# Nanobody variants against a bacterial nicotinate-nucleotide adenylyltransferase

The starting design was a 124-residue nanobody (VHH), modelled with all three CDR loops against a probable nicotinate-nucleotide adenylyltransferase from Pseudomonadota. Every structure and every effect on binding below was inferred from computed predictions, not measured.

Target sequence: MSKPLGILGGTFDPIHYGHLRPAQEVLRALDLAEVRVVPAANPPHRRAPLATAVQRLRMAELAVGEFPGLRVDDREIKRGGPSYTVLTLASLREELGDRPLCLLLGLDAFEGLESWHQWQRLPELAHIVVMTRPGWSLPAAEDLPTWARGRLAPAAGDLALASAGKLYFQTVTPQDISATRIREAIARSEPVDGLLPPAVLGYLRANRIYLNREN

Starting nanobody: EVQLLESGGGEVQPGGSLRLSCAASGFTISFSRMSWYRQAPGKQREWVSYIRFGGRTGYAESVKGRFTISRDNAKNTLYLQMSSLRAEDTAVYYCAKSIVPDGPDDDDLIGDVWGQGTLVTVKP

Predicted structure:
């Protein structure tokens, strides 16, 4: 089978090293062909992003230039409407046939999975790879939700043997970086160097994104 | 539809114990980040405790050693065992489920789904 393809969705307001570094670690650890970075057009269940969809796409494009193996996929922005992950995975399945797909989630996102639109279809369309920090332990099988039992992949290599349906937990290096802290720091004219790629920071400054807003 | 129903509140003597329950429906509690909050009369709502997927817990300093969060996955129910109760523990206690956005965003939580609350009164 072809090498699995990773999928990293998000609002990316802005994209930063807390998104990029774990994705590159997973790319290497799971031997993925690439990770597609998929900016949302209209993120569901959220207040509107501060940067426009075009700006967030451009920042993602600049960011992946620093990360070999990460590639931007603009399908959610081109599609419009609510940016549901199930629609993105369905369209990728149509494009890629039986190629193994790995939906990459942080633990916080995984803990909210049952609130996502048509979430029960997600394991039918992709493997679910949960990025965890060192020291996290997988619970006993009887403590897993029913839908997850029987889906655990014993090794990373098992993700290449099927197109979808496995659950895998991958330890990544923790990053203490958040989009909210970056936006707040920029609004207060505080430094953000080292939190996101210099090309993204240059774009933010040139376009005056996240500068102080009145109430 | 996500619903949370707290129960088990009531009046108790100082030093006493209560166990609060939160029956959950519409989602799998063992898989979710769950919390207890409380709001005393005239005060802001404050965080009490959480439990995460995988079982990691945390507690506010004011309740450490006296309160224990737990869950029964078969009953889809969250618990707060409270002991050594004090007058300052008098509050309406709320069960909460975290809502997180689609995708691996790190800080843009929509908020929590809340229960109706259950009153705990520690007698003077």
């Amino acid at each position: 089978m072809s090498k699995p393809l990773g999928i990293l969705g998000g609002t990316f307001d802005p994209i930063h090293y807390g998104h990029l570094r774990p994705a590159q670690e997973v790319l290497r650890a799971l031997d993925l062909a690439e990770v597609r970075v998929v900016p949302a057009a209209n993120p569901p269940h959220r207040r509107a992003p501060l940067a426009t969809a075009v700006q967030r796409l451009r920042m993602a494009e600049l960011a992946v230039g620093e990360f070999p193996g990460l590639r931007v996929d603009d399908r959610e922005i081109k599609r419009g409407g609510p940016s549901y992950t199930v629609l993105t995975l369905a369209s990728l399945r149509e494009e890629l046939g039986d190629r193994p797909l790995c939906l990459l989630l942080g633990l916080d996102a995984f803990e909210g999975l049952e609130s996502w639109h048509q979430w029960q279809r997600l394991p039918e369309l992709a493997h679910i790879v949960v990025m965890t920090r060192p020291g996290w332990s997988l619970p006993a099988a009887e403590d897993l939700p029913t839908w997850a039992r029987g889906r655990l992949a014993p090794a990373a290599g098992d993700l290449a043997l099927a197109s979808a349906g496995k659950l895998y937990f991958q330890t990544v290096t923790p990053q203490d970086i958040s989009a909210t802290r970056i936006r707040e720091a920029i609004a207060r004219s505080e430094p953000v160097d080292g939190l996101l790629p210099p090309a993204v920071l240059g774009y933010l400054r040139a376009n005056r994104i996240y500068l102080n807003r009145e109430n | 539809e996500v619903q949370l129903l707290e129960s088990g509140g009531g009046e108790v003597q100082p030093g006493g114990s209560l166990r609060l329950s939160c029956a959950a429906s519409g989602f799998t509690i063992s898989f979710s980040r769950m919390s207890w909050y409380r709001q005393a009369p005239g005060k802001q709502r404050e965080w009490v405790s959480y439990i995460r997927f995988g079982g990691r817990t945390g507690y506010a300093e004011s309740v450490k050693g006296r309160f224990t969060i737990s869950r029964d996955n078969a009953k889809n129910t969250l618990y707060l065992q409270m002991s050594s109760l004090r007058a300052e523990d008098t509050a309406v206690y709320y069960c909460a489920k975290s809502i997180v956005p689609d995708g691996p965003d790190d800080d843009d939580l929509i908020g929590d789904v809340w229960g109706q609350g259950t009153l705990v009164t520690v007698k003077p």

Numbering is sequential along each chain, not an antibody scheme. The binder's F31 (CDR1) and F53 (CDR2) shared a largely hydrophobic patch around target F110, and binder R52 paired with acidic residues beside it. CDR3 stretched from target W116 past the H45–R46 loop toward T11 and H16, presenting a string of aspartates.

## Round 1: F31I

The replacement removed a CDR1 phenyl ring that lay against target F110, L113, E114, P145 and W147. For the F31I variant, predicted affinity improved, and it became the current lead.

Isoleucine kept only target F110, E114 and P145. Its compact, branched shape may have fitted the patch more comfortably, though the contacts alone did not explain the gain.

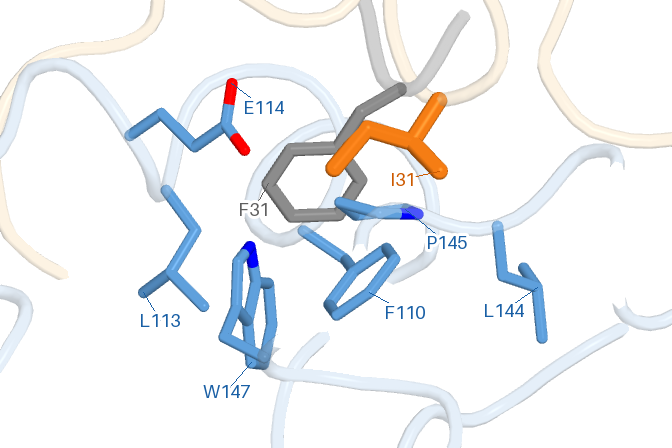
F31I among target F110, L113, E114, L144, P145 and W147, with the old side chain gray, the new one orange and target residues blue. Dashes in these pictures mark polar contacts in a single prediction; only those that persist from model to model count as bonds in the text.

## Round 2: S30H

Binder S30, also in CDR1, hydrogen-bonded to the backbone of target D143. Modelling S30H suggested poorer binding, so serine stayed.

Histidine kept that bond and added packing against target D143, L144 and P145. Accommodating the ring may have cost more than those contacts returned.

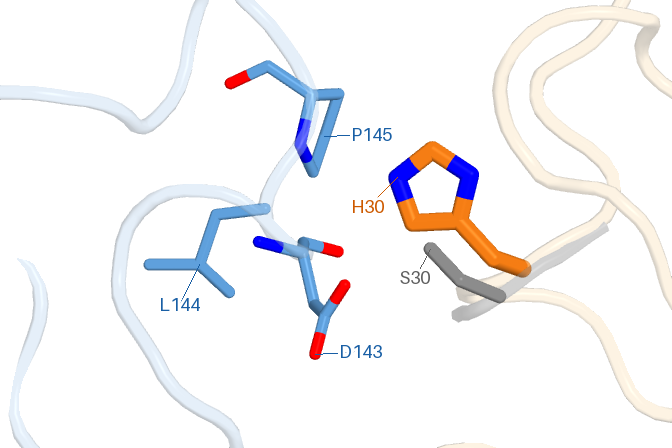
S30H beside target D143, L144 and P145.

## Round 3: P101W

In CDR3, P101 rested on target H45 and R46, and its backbone hydrogen-bonded to target W116. As for P101W, it left predicted binding about the same and was not kept.

Tryptophan lay against target P44 and H45, and binder K97 gained a hydrogen bond to target S115. Losses may have offset this: the W116 bond, binder V100's contact with target G112, and binder D108's bond to target T180.

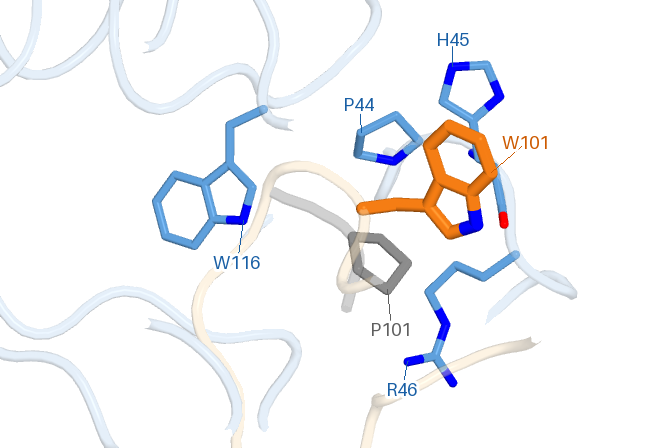
P101W with target P44, H45, R46 and W116.

## Round 4: T28N

T28 in CDR1 made backbone and side-chain hydrogen bonds to target E114 and touched target P145. T28N was binding-neutral in the prediction, and threonine remained.

Asparagine, another small polar residue, preserved these interactions, which probably explained the tolerance. It added packing against E114, while binder framework residue N73 lost its hydrogen bond to target D143.

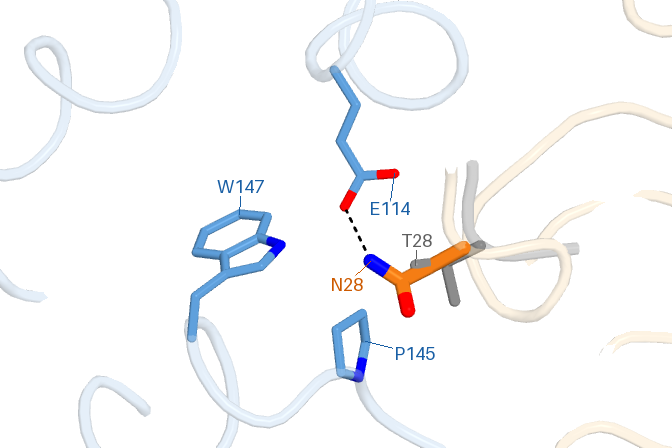
T28N near target E114, P145 and W147.

## Round 5: I31K

Lysine replaced the binder isoleucine that touched target F110, E114 and P145. In the calculations, I31K appeared to compromise binding severely, and it was dropped.

The variant could not be placed reliably on the target. A likely cause was the cost of putting a charged amine into a mostly nonpolar site, even with E114 nearby.

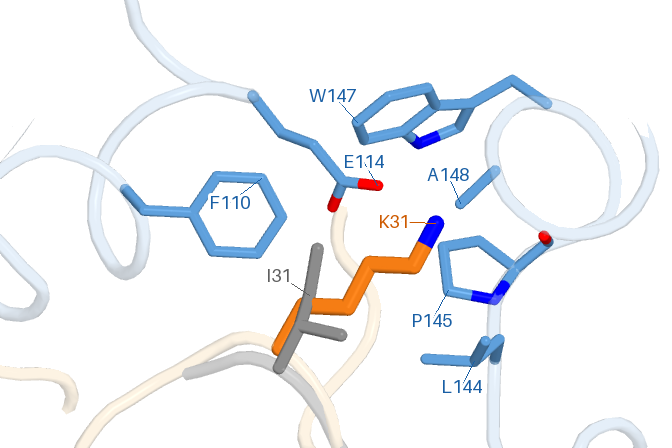
I31K laid onto the earlier design's pose, with target F110, E114, L144, P145, W147 and A148.

## Round 6: I31L

The binder was changed by I31L, at the same site against target F110, E114 and P145. What followed was impaired predicted binding, so isoleucine stayed.

Leucine touched target F110, P145 and W147 but not E114, and binder N73 lost its bond to target D143. Since the two residues are isomers, shape seemed to matter here as well as hydrophobicity.

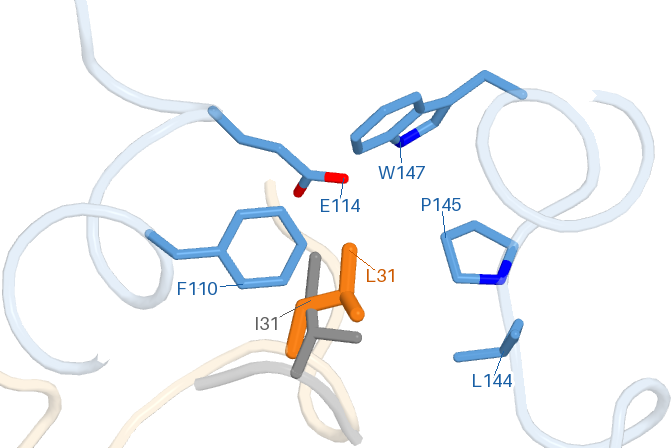
I31L among target F110, E114, L144, P145 and W147.

## Round 7: D107E

In the current lead, CDR3's D107 only grazed target A179 and T180. For the D107E variant, computed affinity held steady, and the lead was unchanged.

The longer acid brushed target D108, I177 and S178, apparently finding no firm partner either.

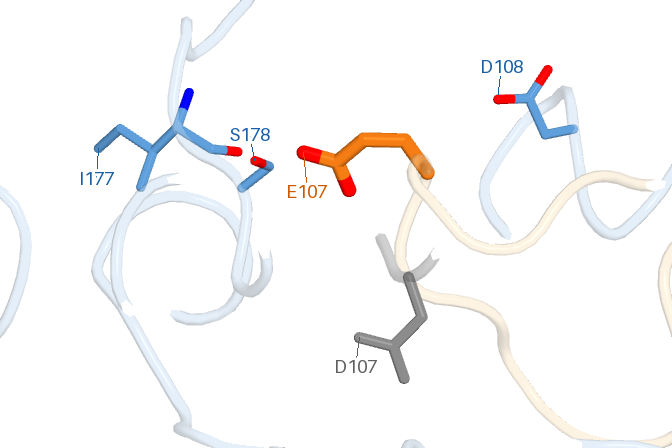
D107E with target D108, I177 and S178, the old binder laid onto the new pose.

## Round 8: D107Y

This replacement put an aromatic ring in place of the same aspartate, loosely neighbouring target A179 and T180. Modelling D107Y suggested unchanged binding, and it was not adopted.

Tyrosine merely skimmed target T180. Binder P101 and D108 lost hydrogen bonds to target W116 and T180, respectively, and binder P104 left target G9, hinting that these contacts contributed little.

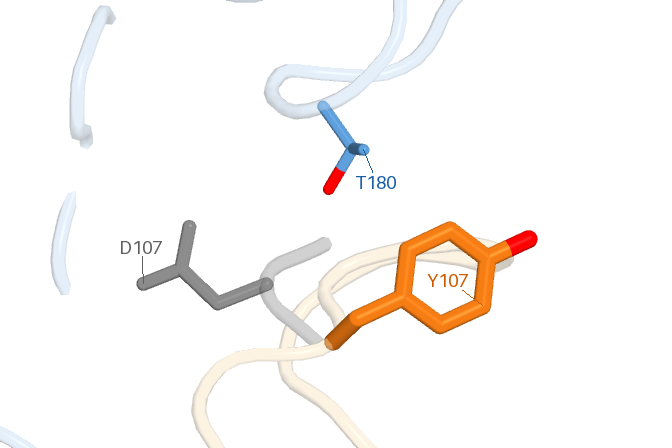
D107Y with target T180, the old binder laid onto the new pose.

## Round 9: S32N

S32 in CDR1 made only glancing contact with target E111. Turning it into asparagine hurt predicted binding, so serine was retained.

Asparagine lightly touched target E111 and E114. The contacts did not explain the decline, though a small residue may have suited the loop's shape.

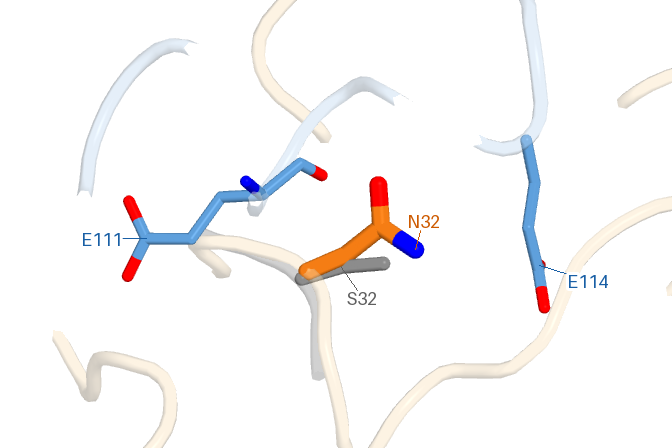
S32N near target E111 and E114.

## Round 10: D106T

D106 in CDR3 just reached target H19. D106T was computed to be binding-neutral and was not carried forward.

Threonine settled against target D108 and A109 instead. Trading the charge for this packing apparently brought no net benefit.

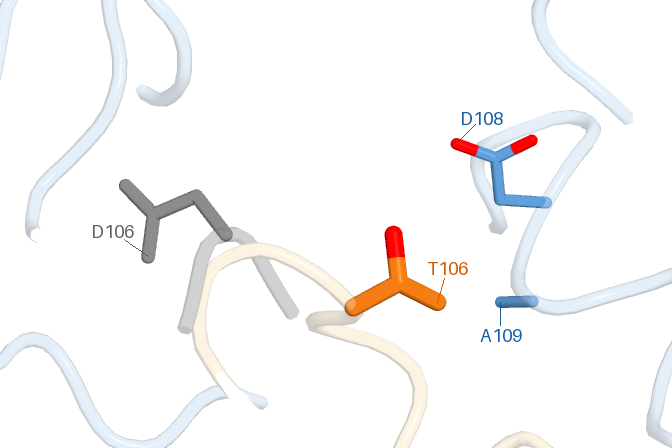
D106T with target D108 and A109, the old binder laid onto the new pose.

## Round 11: D106G

Glycine removed the same side chain, with its faint contact to target H19, altogether. In the prediction, D106G appeared neutral, and aspartate stayed.

Glycine scarcely met target D108. Together with the threonine result, this suggested that the current lead depended little on this side chain.

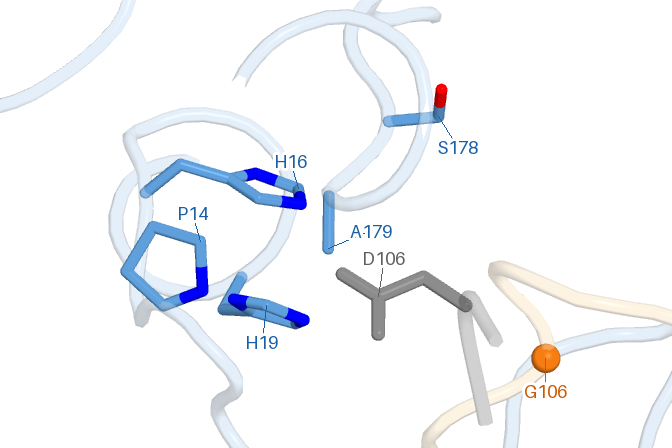
D106G with target P14, H16, H19, S178 and A179.

## Round 12: G54W

The binder was changed by G54W, at a CDR2 glycine lying lightly against target W136, S137 and P139. A large impairment of predicted binding followed, and glycine was kept.

Tryptophan contacted target L107 and W136, but neighbouring binder F53 lost its backbone hydrogen bond to W136 and its packing against target L144. The bulky ring probably disturbed F53's seating, and the loop may also have needed glycine's backbone freedom.

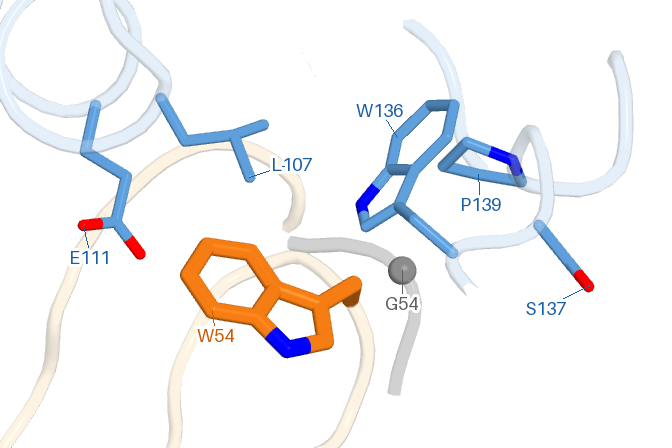
G54W among target L107, E111, W136, S137 and P139.

## Round 13: T28Q

Glutamine replaced the CDR1 threonine that hydrogen-bonded to target E114 and rested on target P145. For the T28Q variant, predicted affinity declined, so the lead stood.

The backbone bond and P145 contact survived, but the side chain bonded to target T146 instead of E114. Binder S30 and V100 lost their respective contacts with target D143 and A109, although binder R56 moved away from the like-charged target R133. Given that asparagine was tolerated, glutamine was probably too long.

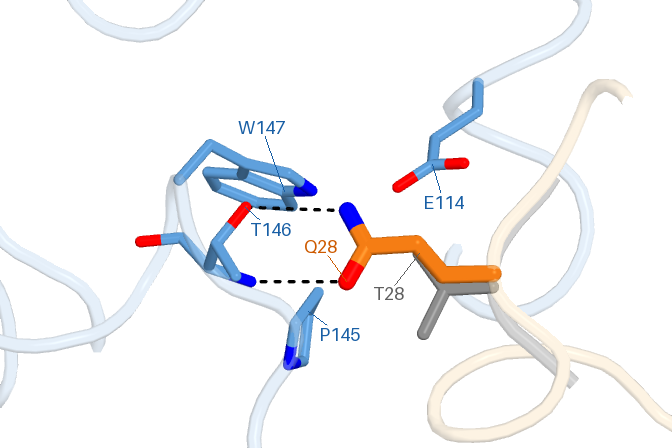
T28Q near target E114, P145, T146 and W147.

## Round 14: D108Q

The binder's own D108, in CDR3, hydrogen-bonded to target T180. Modelling D108Q suggested no change in binding, and it was set aside.

Glutamine gave up that bond and only brushed target R46, so neither the bond nor the charge seemed essential.

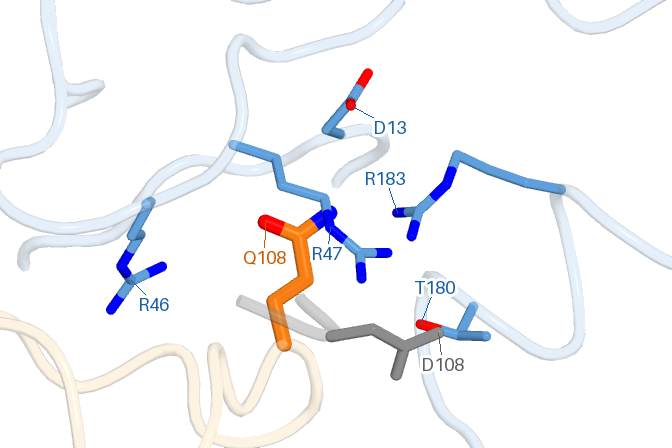
Binder D108Q with target D13, R46, R47, T180 and R183.

## Round 15: G111I

Binder G111, late in CDR3, had no consistent contact with the target. Putting isoleucine there helped predicted binding, and G111I joined F31I in the current lead.

Isoleucine had no consistent target contact either. However, binder K97 gained a hydrogen bond to target S115, and binder I99 now lay against target G112 and S115. Binder V100, P101 and D108 lost their respective contacts with target G112, W116 and T180. The benefit was probably indirect, with a stiffer, branched residue reshaping the loop.

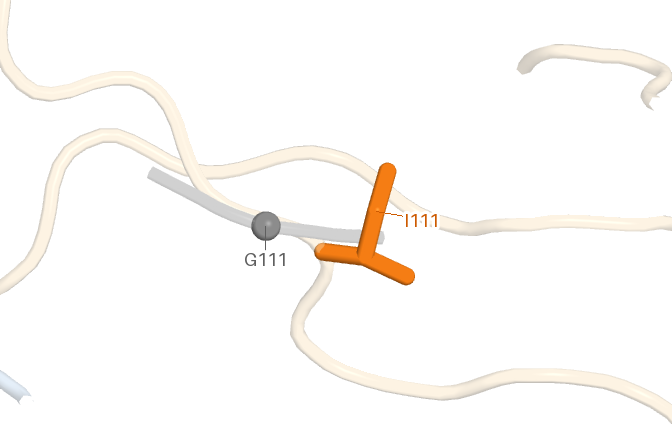
G111I, with no target residue close enough to be drawn.

## Round 16: D108G

In the new lead, binder D108 had no stable partner on the target. D108G was neutral for modelled binding and was not kept.

The glycine backbone hydrogen-bonded to target R46. As with glutamine, the acidic side chain seemed dispensable.

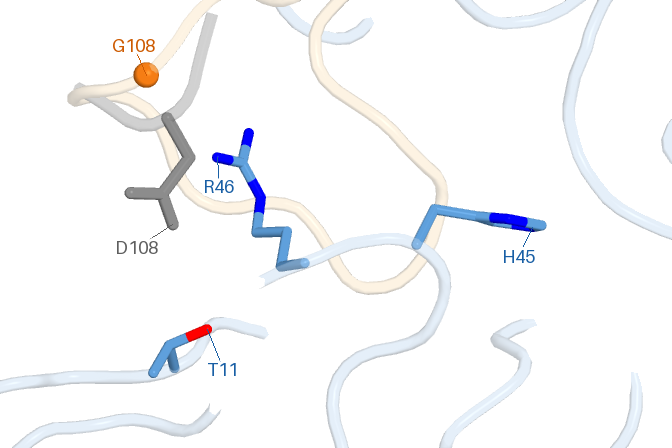
Binder D108G near target T11, H45 and R46.

## Round 17: R52Y

R52 in CDR2 formed salt bridges with target D108 and E111 and lay along E111. In the calculations, R52Y appeared to weaken binding greatly, so arginine stayed.

No trustworthy bound arrangement emerged. Tyrosine could not supply a positive charge to this acidic pair, which was the likeliest explanation.

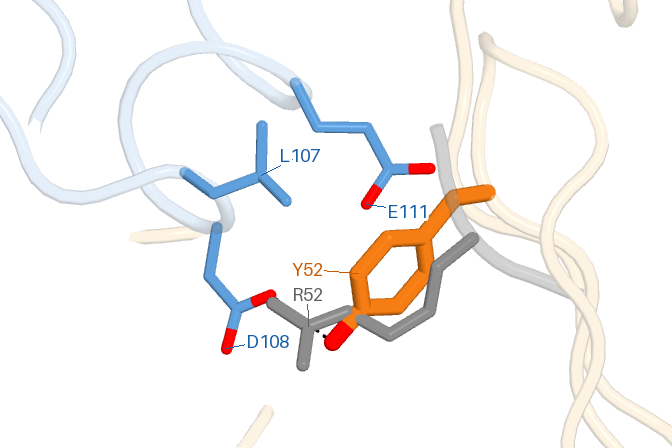
R52Y with target L107, D108 and E111.

## Round 18: P104V

The binder was changed by P104V, replacing a CDR3 proline that sat against target G9 and L105. Predicted binding was enhanced, and the variant became the current lead.

Valine lay against target H45 instead. Next door, binder D105 gained packing against target G10 and F12 and a hydrogen bond to the target T11 backbone, while binder D107 lost one to the target T180 backbone. Releasing proline's constraint may have let D105 settle into this target loop.

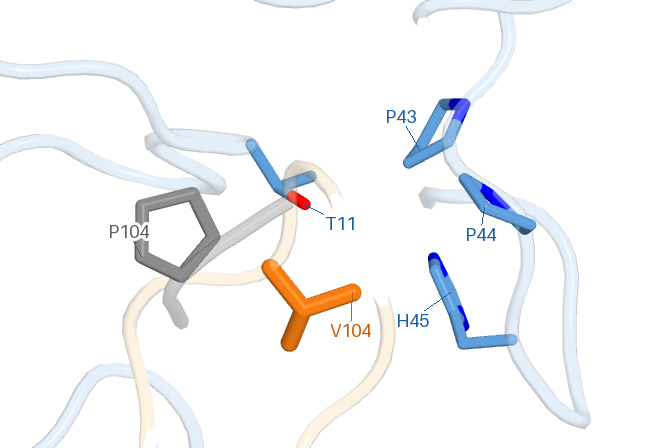
P104V with target T11, P43, P44 and H45, the old binder laid onto the new pose.

## The resulting design

The best design carried F31I, G111I and P104V. Its predicted binding was far better than the start's, and its interface was modelled with confidence.

Final nanobody: EVQLLESGGGEVQPGGSLRLSCAASGFTISISRMSWYRQAPGKQREWVSYIRFGGRTGYAESVKGRFTISRDNAKNTLYLQMSSLRAEDTAVYYCAKSIVPDGVDDDDLIIDVWGQGTLVTVKP

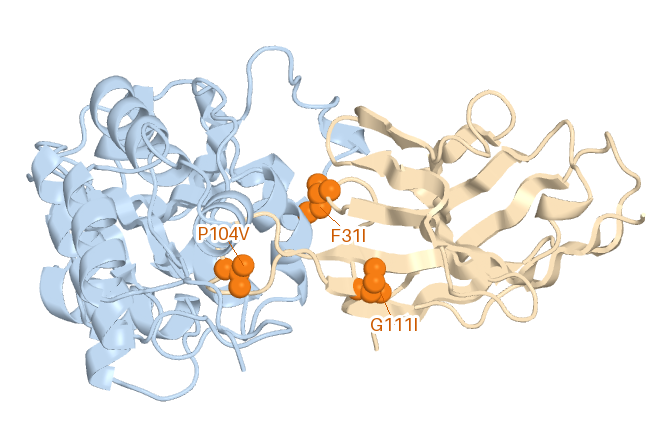
The whole final complex, with the target pale blue, the binder pale orange and side chains that differ from the start as orange spheres.

## What this target wants from a binder

In CDR1, the predictions favored isoleucine at 31 against target F110, P145 and W147, ahead of phenylalanine, leucine and especially lysine. They also favored a short polar residue at 28, threonine or asparagine, to bond with target E114. Serine beat the larger residues tried at 30 and 32.

In CDR2, they favored arginine at 52, facing target E111, and glycine at 54. Between them, F53 lay across the hydrophobic surface around target F110, W136 and F169, though it was never varied.

In CDR3, they favored valine at 104 and isoleucine at 111, probably for how these positioned other residues: binder K97 and I99 at target S115, and binder D105 at target G10–F12. Positions 106–108 tolerated every replacement tried without improving, although those tests preceded P104V, and in the final model binder D106 bonded to target H16 and A179.

Above all, the predictions argued against a positive charge at binder position 31, giving up the arginine at 52, and adding bulk at 54. Extra contacts alone were a poor guide to better predicted binding.